Mutating a nanobody against a streptococcal DUF4649 protein

The target is a DUF4649 domain-containing protein from Streptococcus.

Target sequence: MLEITYLDAGKREQVVIFDTYNEFVRSEQACWHDIHDYFKALKVVYNGHDLNFQGPYGDIYQFLLKLALTQFEA

Starting nanobody, numbered sequentially along the chain: QVQLQESGGGLVQAGESLRLSCAASGGTSSVRSYGWFRQAPGKEREFVASISSSGGRRYAMDFVKGRFTISRDNSKNTLYLQMNSLKPEDTAVYYCAARDASGIVNVAEYWAYWGQGTQVTVSS

Folding the sequences together gives this model.
């Protein structure tokens, strides 16, 4: 389970929850524009582990590709 | 095309729970997301939570995080909002909504289908 906390255009905190990493990857491939790449992500939590990410939402995928997420499985 | 009908609203005391339901019918195969919005007297309609039609993505505003849970039943034609630890500031008309187009999830203009609303009143 991947949980991302971010600020919307009105600087209100929102949370998006993906059931799996693959659901997140699918959302990056889709053209829904539910969340703009320039929105500020405040926290990224994978399987209950805070990954200590802060930065533009659009940077999250590259950040996750560099991590060994298998260390956070189970 | 898509018809939405809310139920389950009512009057409760602060700290209590309610479960809202939304029955969806009509051309629901085109729906990409279902969601809940609310509107308090004198305020603009605001986004509460949504779920993708697949169920694999959920969104929520921070002010309801940990208290409200959006879900769908096995038929995928009924949407629920479980509201726990209710506060007087949660008092509003709650609307079920559906969208079939892209756009920022918490912007009401991107949601094409709306129910009539159900009143939730939380007394202190």
């Amino acid at each position: 389970m991947l949980e991302i906390t971010y600020l919307d255009a009105g600087k209100r905190e929102q949370v998006v929850i993906f059931d799996t990493y693959n659901e997140f990857v699918r959302s990056e491939q889709a053209c829904w524009h539910d969340i703009h790449d320039y929105f500020k992500a405040l926290k990224v939590v994978y399987n209950g582990h805070d990954l200590n990410f802060q930065g533009p939402y659009g940077d999250i995928y590259q950040f996750l590709l560099k991590l060994a997420l298998t260390q956070f499985e189970a | 095309q898509v018809q939405l009908q809310e139920s389950g609203g009512g009057l409760v005391q602060a700290g209590e729970s309610l479960r809202l339901s939304c029955a969806a019918s009509g051309g629901t195969s085109s729906v990409r997301s279902y969601g809940w919005f609310r509107q308090a007297p004198g305020k603009e309609r605001e986004f509460v939570a949504s779920i993708s039609s697949s169920g694999g993505r959920r969104y929520a505003m921070d002010f309801v995080k940990g208290r409200f849970t959006i879900s769908r039943d096995n038929s995928k034609n009924t949407l629920y909002l479980q509201m726990n630890s209710l506060k007087p500031e949660d008092t509003a008309v709650y609307y079920c909504a559906a969208r079939d187009a892209s756009g920022i999830v918490n912007v009401a203009e991107y949601w094409a289908y709306w129910g009539q609303g159900t009143q939730v009143t939380v007394s202190s």

Every structure here, and every gain, loss or lack of change, is computed rather than measured.

What does Gly103Ser do to the starting nanobody, the first template? Gly103, in CDR3, forms a backbone-to-backbone hydrogen bond with target Trp32.

Result: Predicted binding is greatly reduced, and the mutant cannot be placed reliably on the target. As it sits in this template, the loop may need glycine's flexibility or small size.

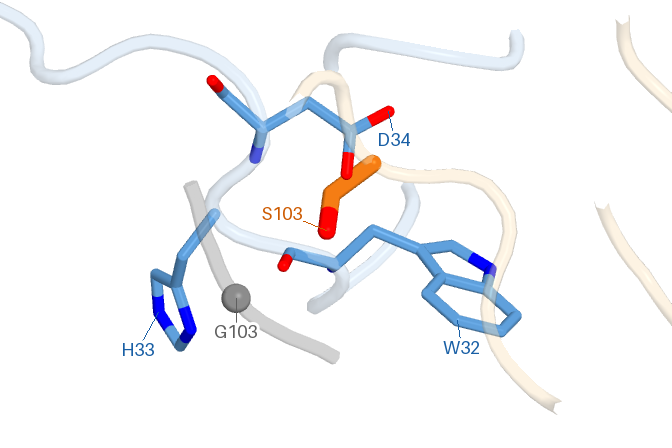
Gly103Ser overlaid on the template's pose near target Trp32, His33 and Asp34, with the old residue gray, the new one orange and target residues blue. Throughout, dashed lines are the polar contacts of just the one model drawn; some don't hold up in repeat predictions, and the text doesn't count them.

How does Gly55His/Gly103Tyr fare? It puts rings in place of two glycines, one grazing target Asp19 from CDR2 and the other bonded to the backbone of target Trp32.

Result: This mutant is expected to be a much weaker binder, with no dependable bound structure. Trouble at position 103 would fit the previous result, although His55 may contribute.

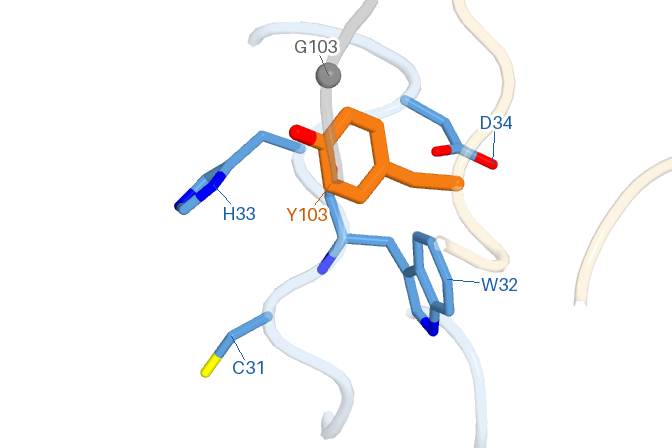
Gly103Tyr overlaid on the template's pose, beside target Cys31 through Asp34.

What follows from Arg57Ile in CDR2? The arginine lies against target Phe18 and forms a salt bridge with target Asp34.

Result: Predicted binding falls sharply, and the new contacts are uncertain. Isoleucine is hydrophobic enough to suit a phenylalanine, but probably lacks the reach and polar groups useful here.

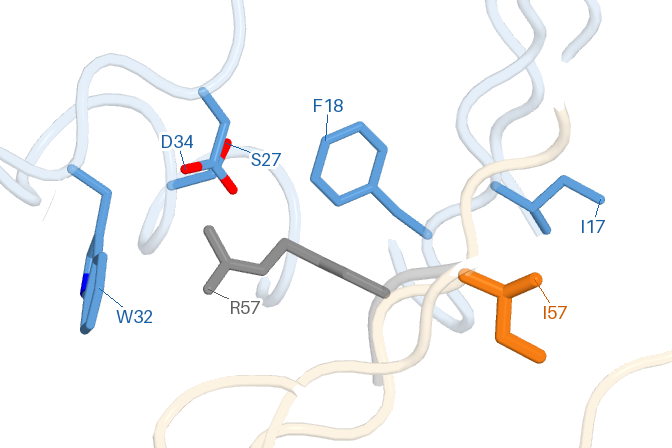
Arg57Ile superimposed on the template's pose, near target Phe18, Trp32 and Asp34.

What is the effect of Arg99Lys/Ile104Pro in CDR3? Arg99 makes another salt bridge to target Asp34, while Ile104 rests against target Ile35 and His36.

Result: Predicted binding is reduced, with no clear binding arrangement. Lysine keeps the charge but not arginine's hydrogen-bonding geometry, and proline constrains the backbone; either could be responsible.

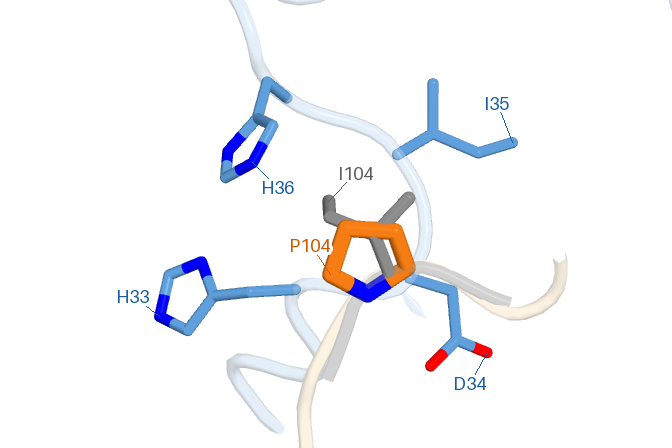
Ile104Pro with target His33, Asp34, Ile35 and His36.

What about Arg99Leu alone, which swaps that partner of target Asp34 for a hydrophobic residue?

Result: A weaker binder is expected, and its placement is unresolved. Leucine cannot pair with a carboxylate, so the missing salt bridge is a likely cause.

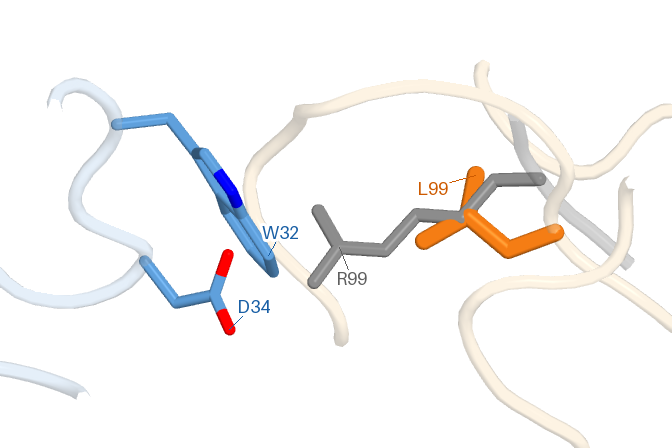
Arg99Leu with target Trp32 and Asp34.

How does the template respond to Gly103Arg, which puts a long, positive side chain on the residue bonded to target Trp32?

Result: Predicted binding is greatly reduced, and no trustworthy complex emerges. Even with target Asp34 nearby, arginine does as poorly as serine, suggesting a constraint on loop shape in this template.

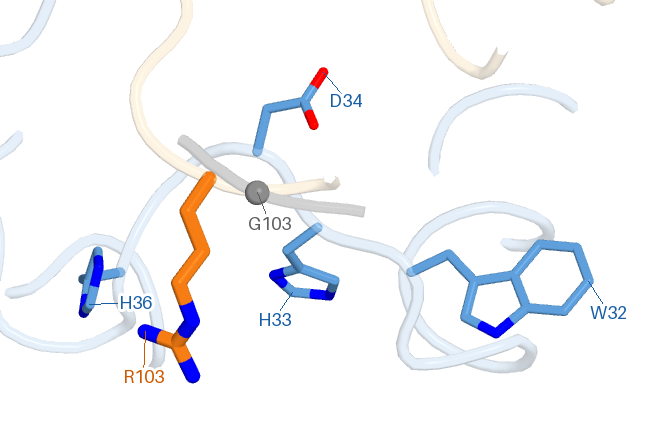
Gly103Arg with target Trp32, His33, Asp34 and His36.

What happens with Gly56His/Asp100Trp? Gly56 in CDR2 shares a backbone hydrogen bond with target Asp19, whereas Asp100 in CDR3 has no consistent target contact.

Result: The pair is expected to bind far more weakly, and its contacts cannot be assigned. A bulky tryptophan might disturb CDR3 from within, but the two effects are not separated.

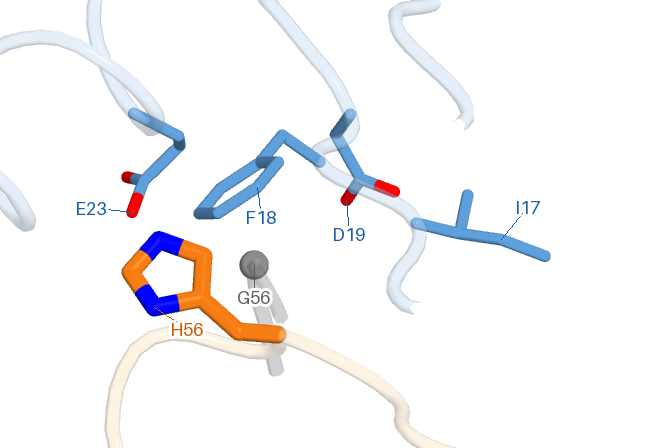
Gly56His overlaid on the template's pose, near target Asp19 and Glu23.

How does Arg57Met compare with the template? A flexible, uncharged chain replaces the arginine that meets target Phe18 and Asp34.

Result: Predicted binding is greatly reduced, leaving no convincing bound model. Together with isoleucine, this suggests that an aliphatic chain alone is insufficient and that a flat, polar end group matters.

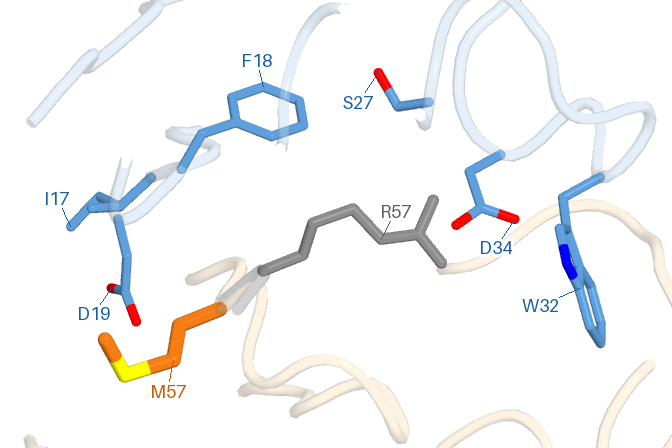
Arg57Met superimposed on the template's pose, near target Phe18, Ser27 and Asp34.

What does Asn106Ser do in CDR3? The asparagine hydrogen-bonds to target Asp8 and touches target Gln14.

Result: Predicted binding is essentially unchanged, so the starting design remains the template. Ser106 hydrogen-bonds to target Gln14, apparently trading one polar contact for another. Binder Gly103 also loses its bond to target Trp32, which suggests that this bond is dispensable.

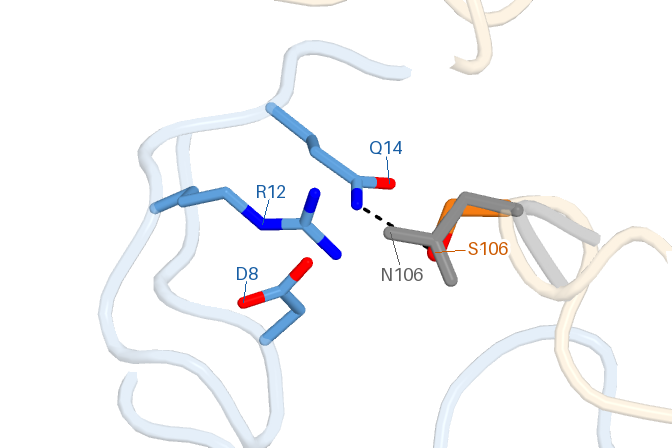
Asn106Ser with target Asp8, Arg12 and Gln14.

How does Arg32Lys/Gly55Thr/Arg99His fare? Binder Arg32 in CDR1 leans on target Trp32, Gly55 skims target Asp19, and Arg99 pairs with target Asp34.

Result: A much weaker binder is predicted, with no settled orientation. All three mutants lacking Arg99 have lost ground, though the other two mutations may add to this drop.

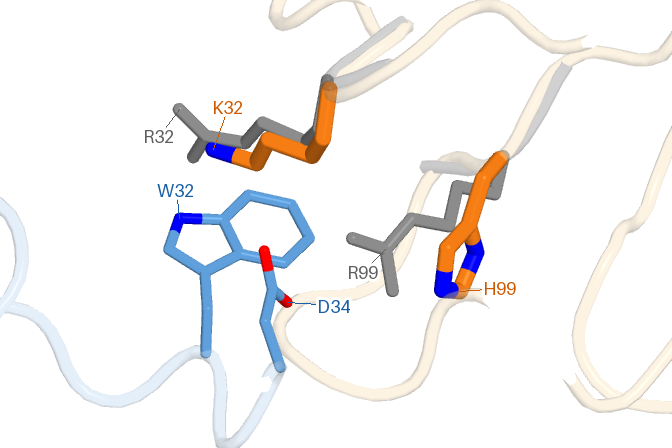
Arg32Lys/Arg99His overlaid on the template's pose, with target Trp32 and Asp34.

What comes of Tyr59Ile in CDR2? The tyrosine contacts target Val16, Asp34 and Ile35, and hydrogen-bonds to that aspartate.

Result: Predicted binding is improved, and this mutant becomes the template. Ile59 keeps the contacts with target Val16 and Ile35, a hydrophobic pair that plausibly suits a compact aliphatic residue. Binder Arg57 gains a hydrogen bond to target Ser27. CDR3 also appears to resettle: Gly103 and Val105 lose their backbone bonds to target Trp32 and Asp34, respectively, and Asn106 no longer rests on target Gln14.

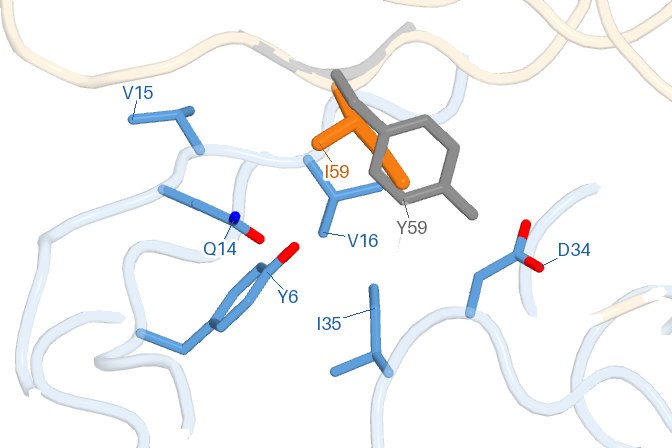
Tyr59Ile with target Val16, Asp34 and Ile35.

What does Arg32Val/Arg57His do to this template? Binder Arg32 touches target Trp32, while Arg57 now contacts target Val16, Phe18 and Ser27 and bridges to Asp34.

Result: Predicted binding is about the same, and neither mutation is kept. Val32 makes no lasting contact, but His57 lies against target Val16, Phe18 and Trp32. Its flat, polar ring may make up for the lost salt bridge, as might new contacts from binder Arg58 to target Ile17 and from binder Gly103 to target Asp34.

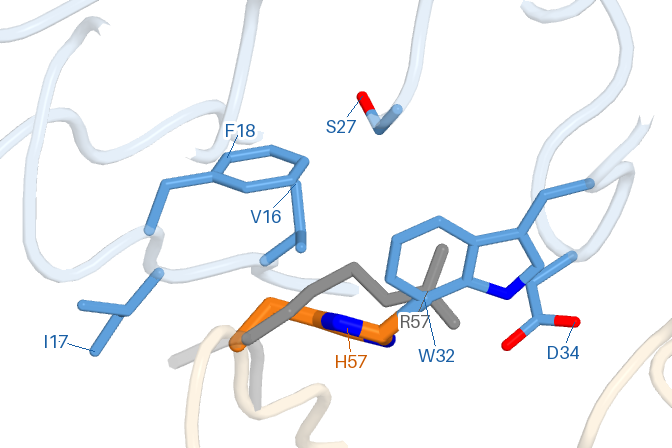
Arg57His with target Val16, Phe18, Trp32 and Asp34.

What is the effect of Gly56Ala, which adds a methyl group where the binder's backbone bonds to target Asp19?

Result: Expected binding is effectively unchanged, and the template keeps glycine. Ala56 preserves the bond and touches target Asp19 and Glu23, so there seems to be room for a side chain, although a methyl offers these acids little.

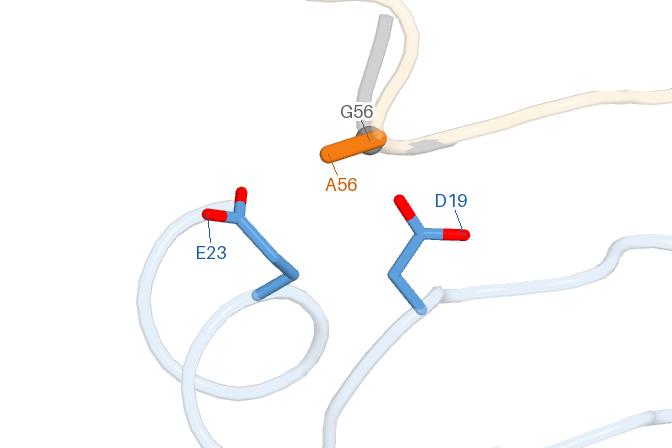
Gly56Ala with target Asp19 and Glu23.

How does Gly56Arg/Ile104Phe/Val105Leu turn out? Gly56 bonds to target Asp19, and Val105 touches target Asp34. Ile104 now shares a backbone bond with target His33 and sits against target His36 and Phe39.

Result: Predicted binding drops steeply, and the mutant has no reliable placement. The larger CDR3 residues may crowd the interface, but Arg56 could also be at fault.

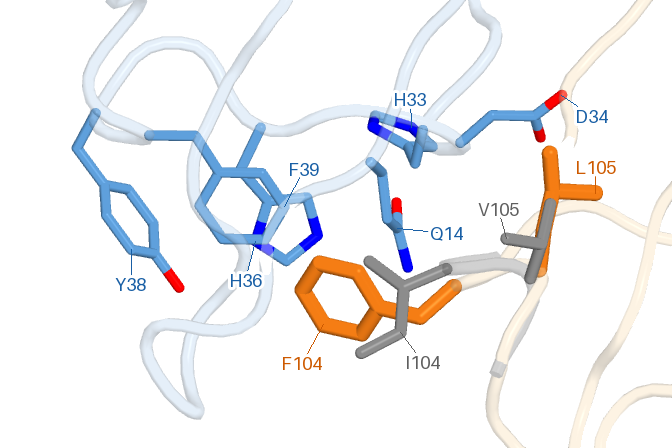
Ile104Phe/Val105Leu overlaid on the template's pose, near target His33, Asp34, His36 and Phe39.

What follows from Gly103His/Asn106Glu? In this template Gly103 only brushes target His33 and Asp34, and Asn106 hydrogen-bonds to target Asp8.

Result: The mutant is expected to be a stronger binder, and both mutations enter the template. Glu106 hydrogen-bonds to target Gln14 and the backbone of target Ala9, while binder Ser102 gains bonds to target Asp34 and the backbone of target His33. These may outweigh repulsion between Glu106 and target Asp8, though neither mutation is tested alone. His103 makes only glancing contact; perhaps the loop's rearrangement after Tyr59Ile lets this position accept a side chain.

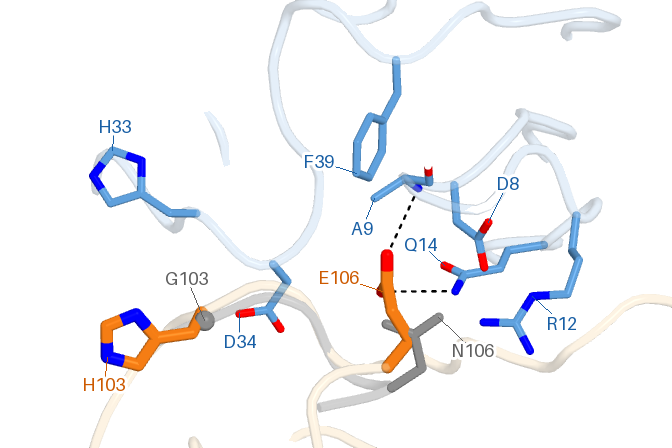
Gly103His/Asn106Glu with target Asp8, Ala9, Gln14, His33 and Asp34.

What happens with Ser54Asn/Gly56His/His103Ser? Ser54 in CDR2 scarcely reaches target Glu23, Gly56 bonds to the backbone of target Asp19, and His103 grazes target His33 and Asp34.

Result: Predicted binding is improved, and all three mutations are kept. Asn54 hydrogen-bonds to target Glu23. His56 retains the backbone bond, adds another hydrogen bond to target Asp19 and lies against both acids. Ser103 stays peripheral, while binder Ser102 gains a bond to the backbone of target Asp34. Donors facing the acidic patch are a plausible explanation, though no mutation is isolated. His56 and Ser103 each appeared earlier in mutants predicted to bind far more weakly, so their effects seem to depend on the surrounding sequence.

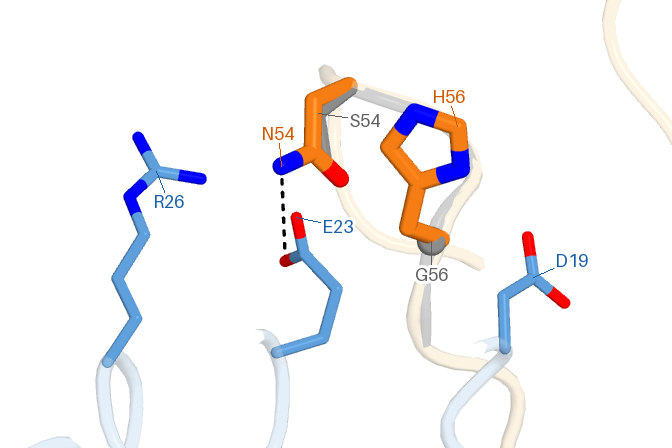
Ser54Asn/Gly56His with target Asp19, Glu23 and Arg26.

The best design overall is Ser54Asn/Gly56His/Tyr59Ile/Gly103Ser/Asn106Glu, whose predicted binding is greatly improved over the start.

Final sequence: QVQLQESGGGLVQAGESLRLSCAASGGTSSVRSYGWFRQAPGKEREFVASISSNGHRRIAMDFVKGRFTISRDNSKNTLYLQMNSLKPEDTAVYYCAARDASSIVEVAEYWAYWGQGTQVTVSS

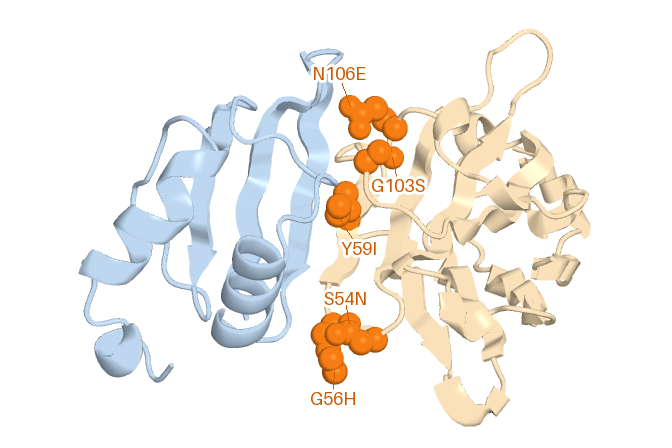
The whole final complex, with the target pale blue, the binder pale orange and side chains that differ from the start as orange spheres.

For this target, the predictions favor a binder whose backbone at positions 56, 58, 60 and 62 pairs with target Asp19, Ile17, Val15 and Glu13, along a strand and the adjoining loop. Salt bridges from binder Glu46, Arg58 and Lys65 to target Arg12, Asp19 and Glu3 flank this pairing. The clearest single gain is a compact hydrophobic residue at binder position 59, against target Val16 and Ile35. Hydrogen-bond donors at 54 and 56, facing target Glu23 and Asp19, and a glutamate at 106, reaching target Ala9 and Gln14, are favored as parts of combined mutants.

Around target Asp34, the predictions favor keeping binder Arg99 and a flat, polar group at 57, either arginine or, in one double mutant, histidine. They argue against aliphatic replacements at those two positions and, less directly, against proline at 104 or extra bulk at 104 and 105. Replacing Gly103 is disfavored in the starting design, and appears acceptable once CDR3 has shifted its contacts.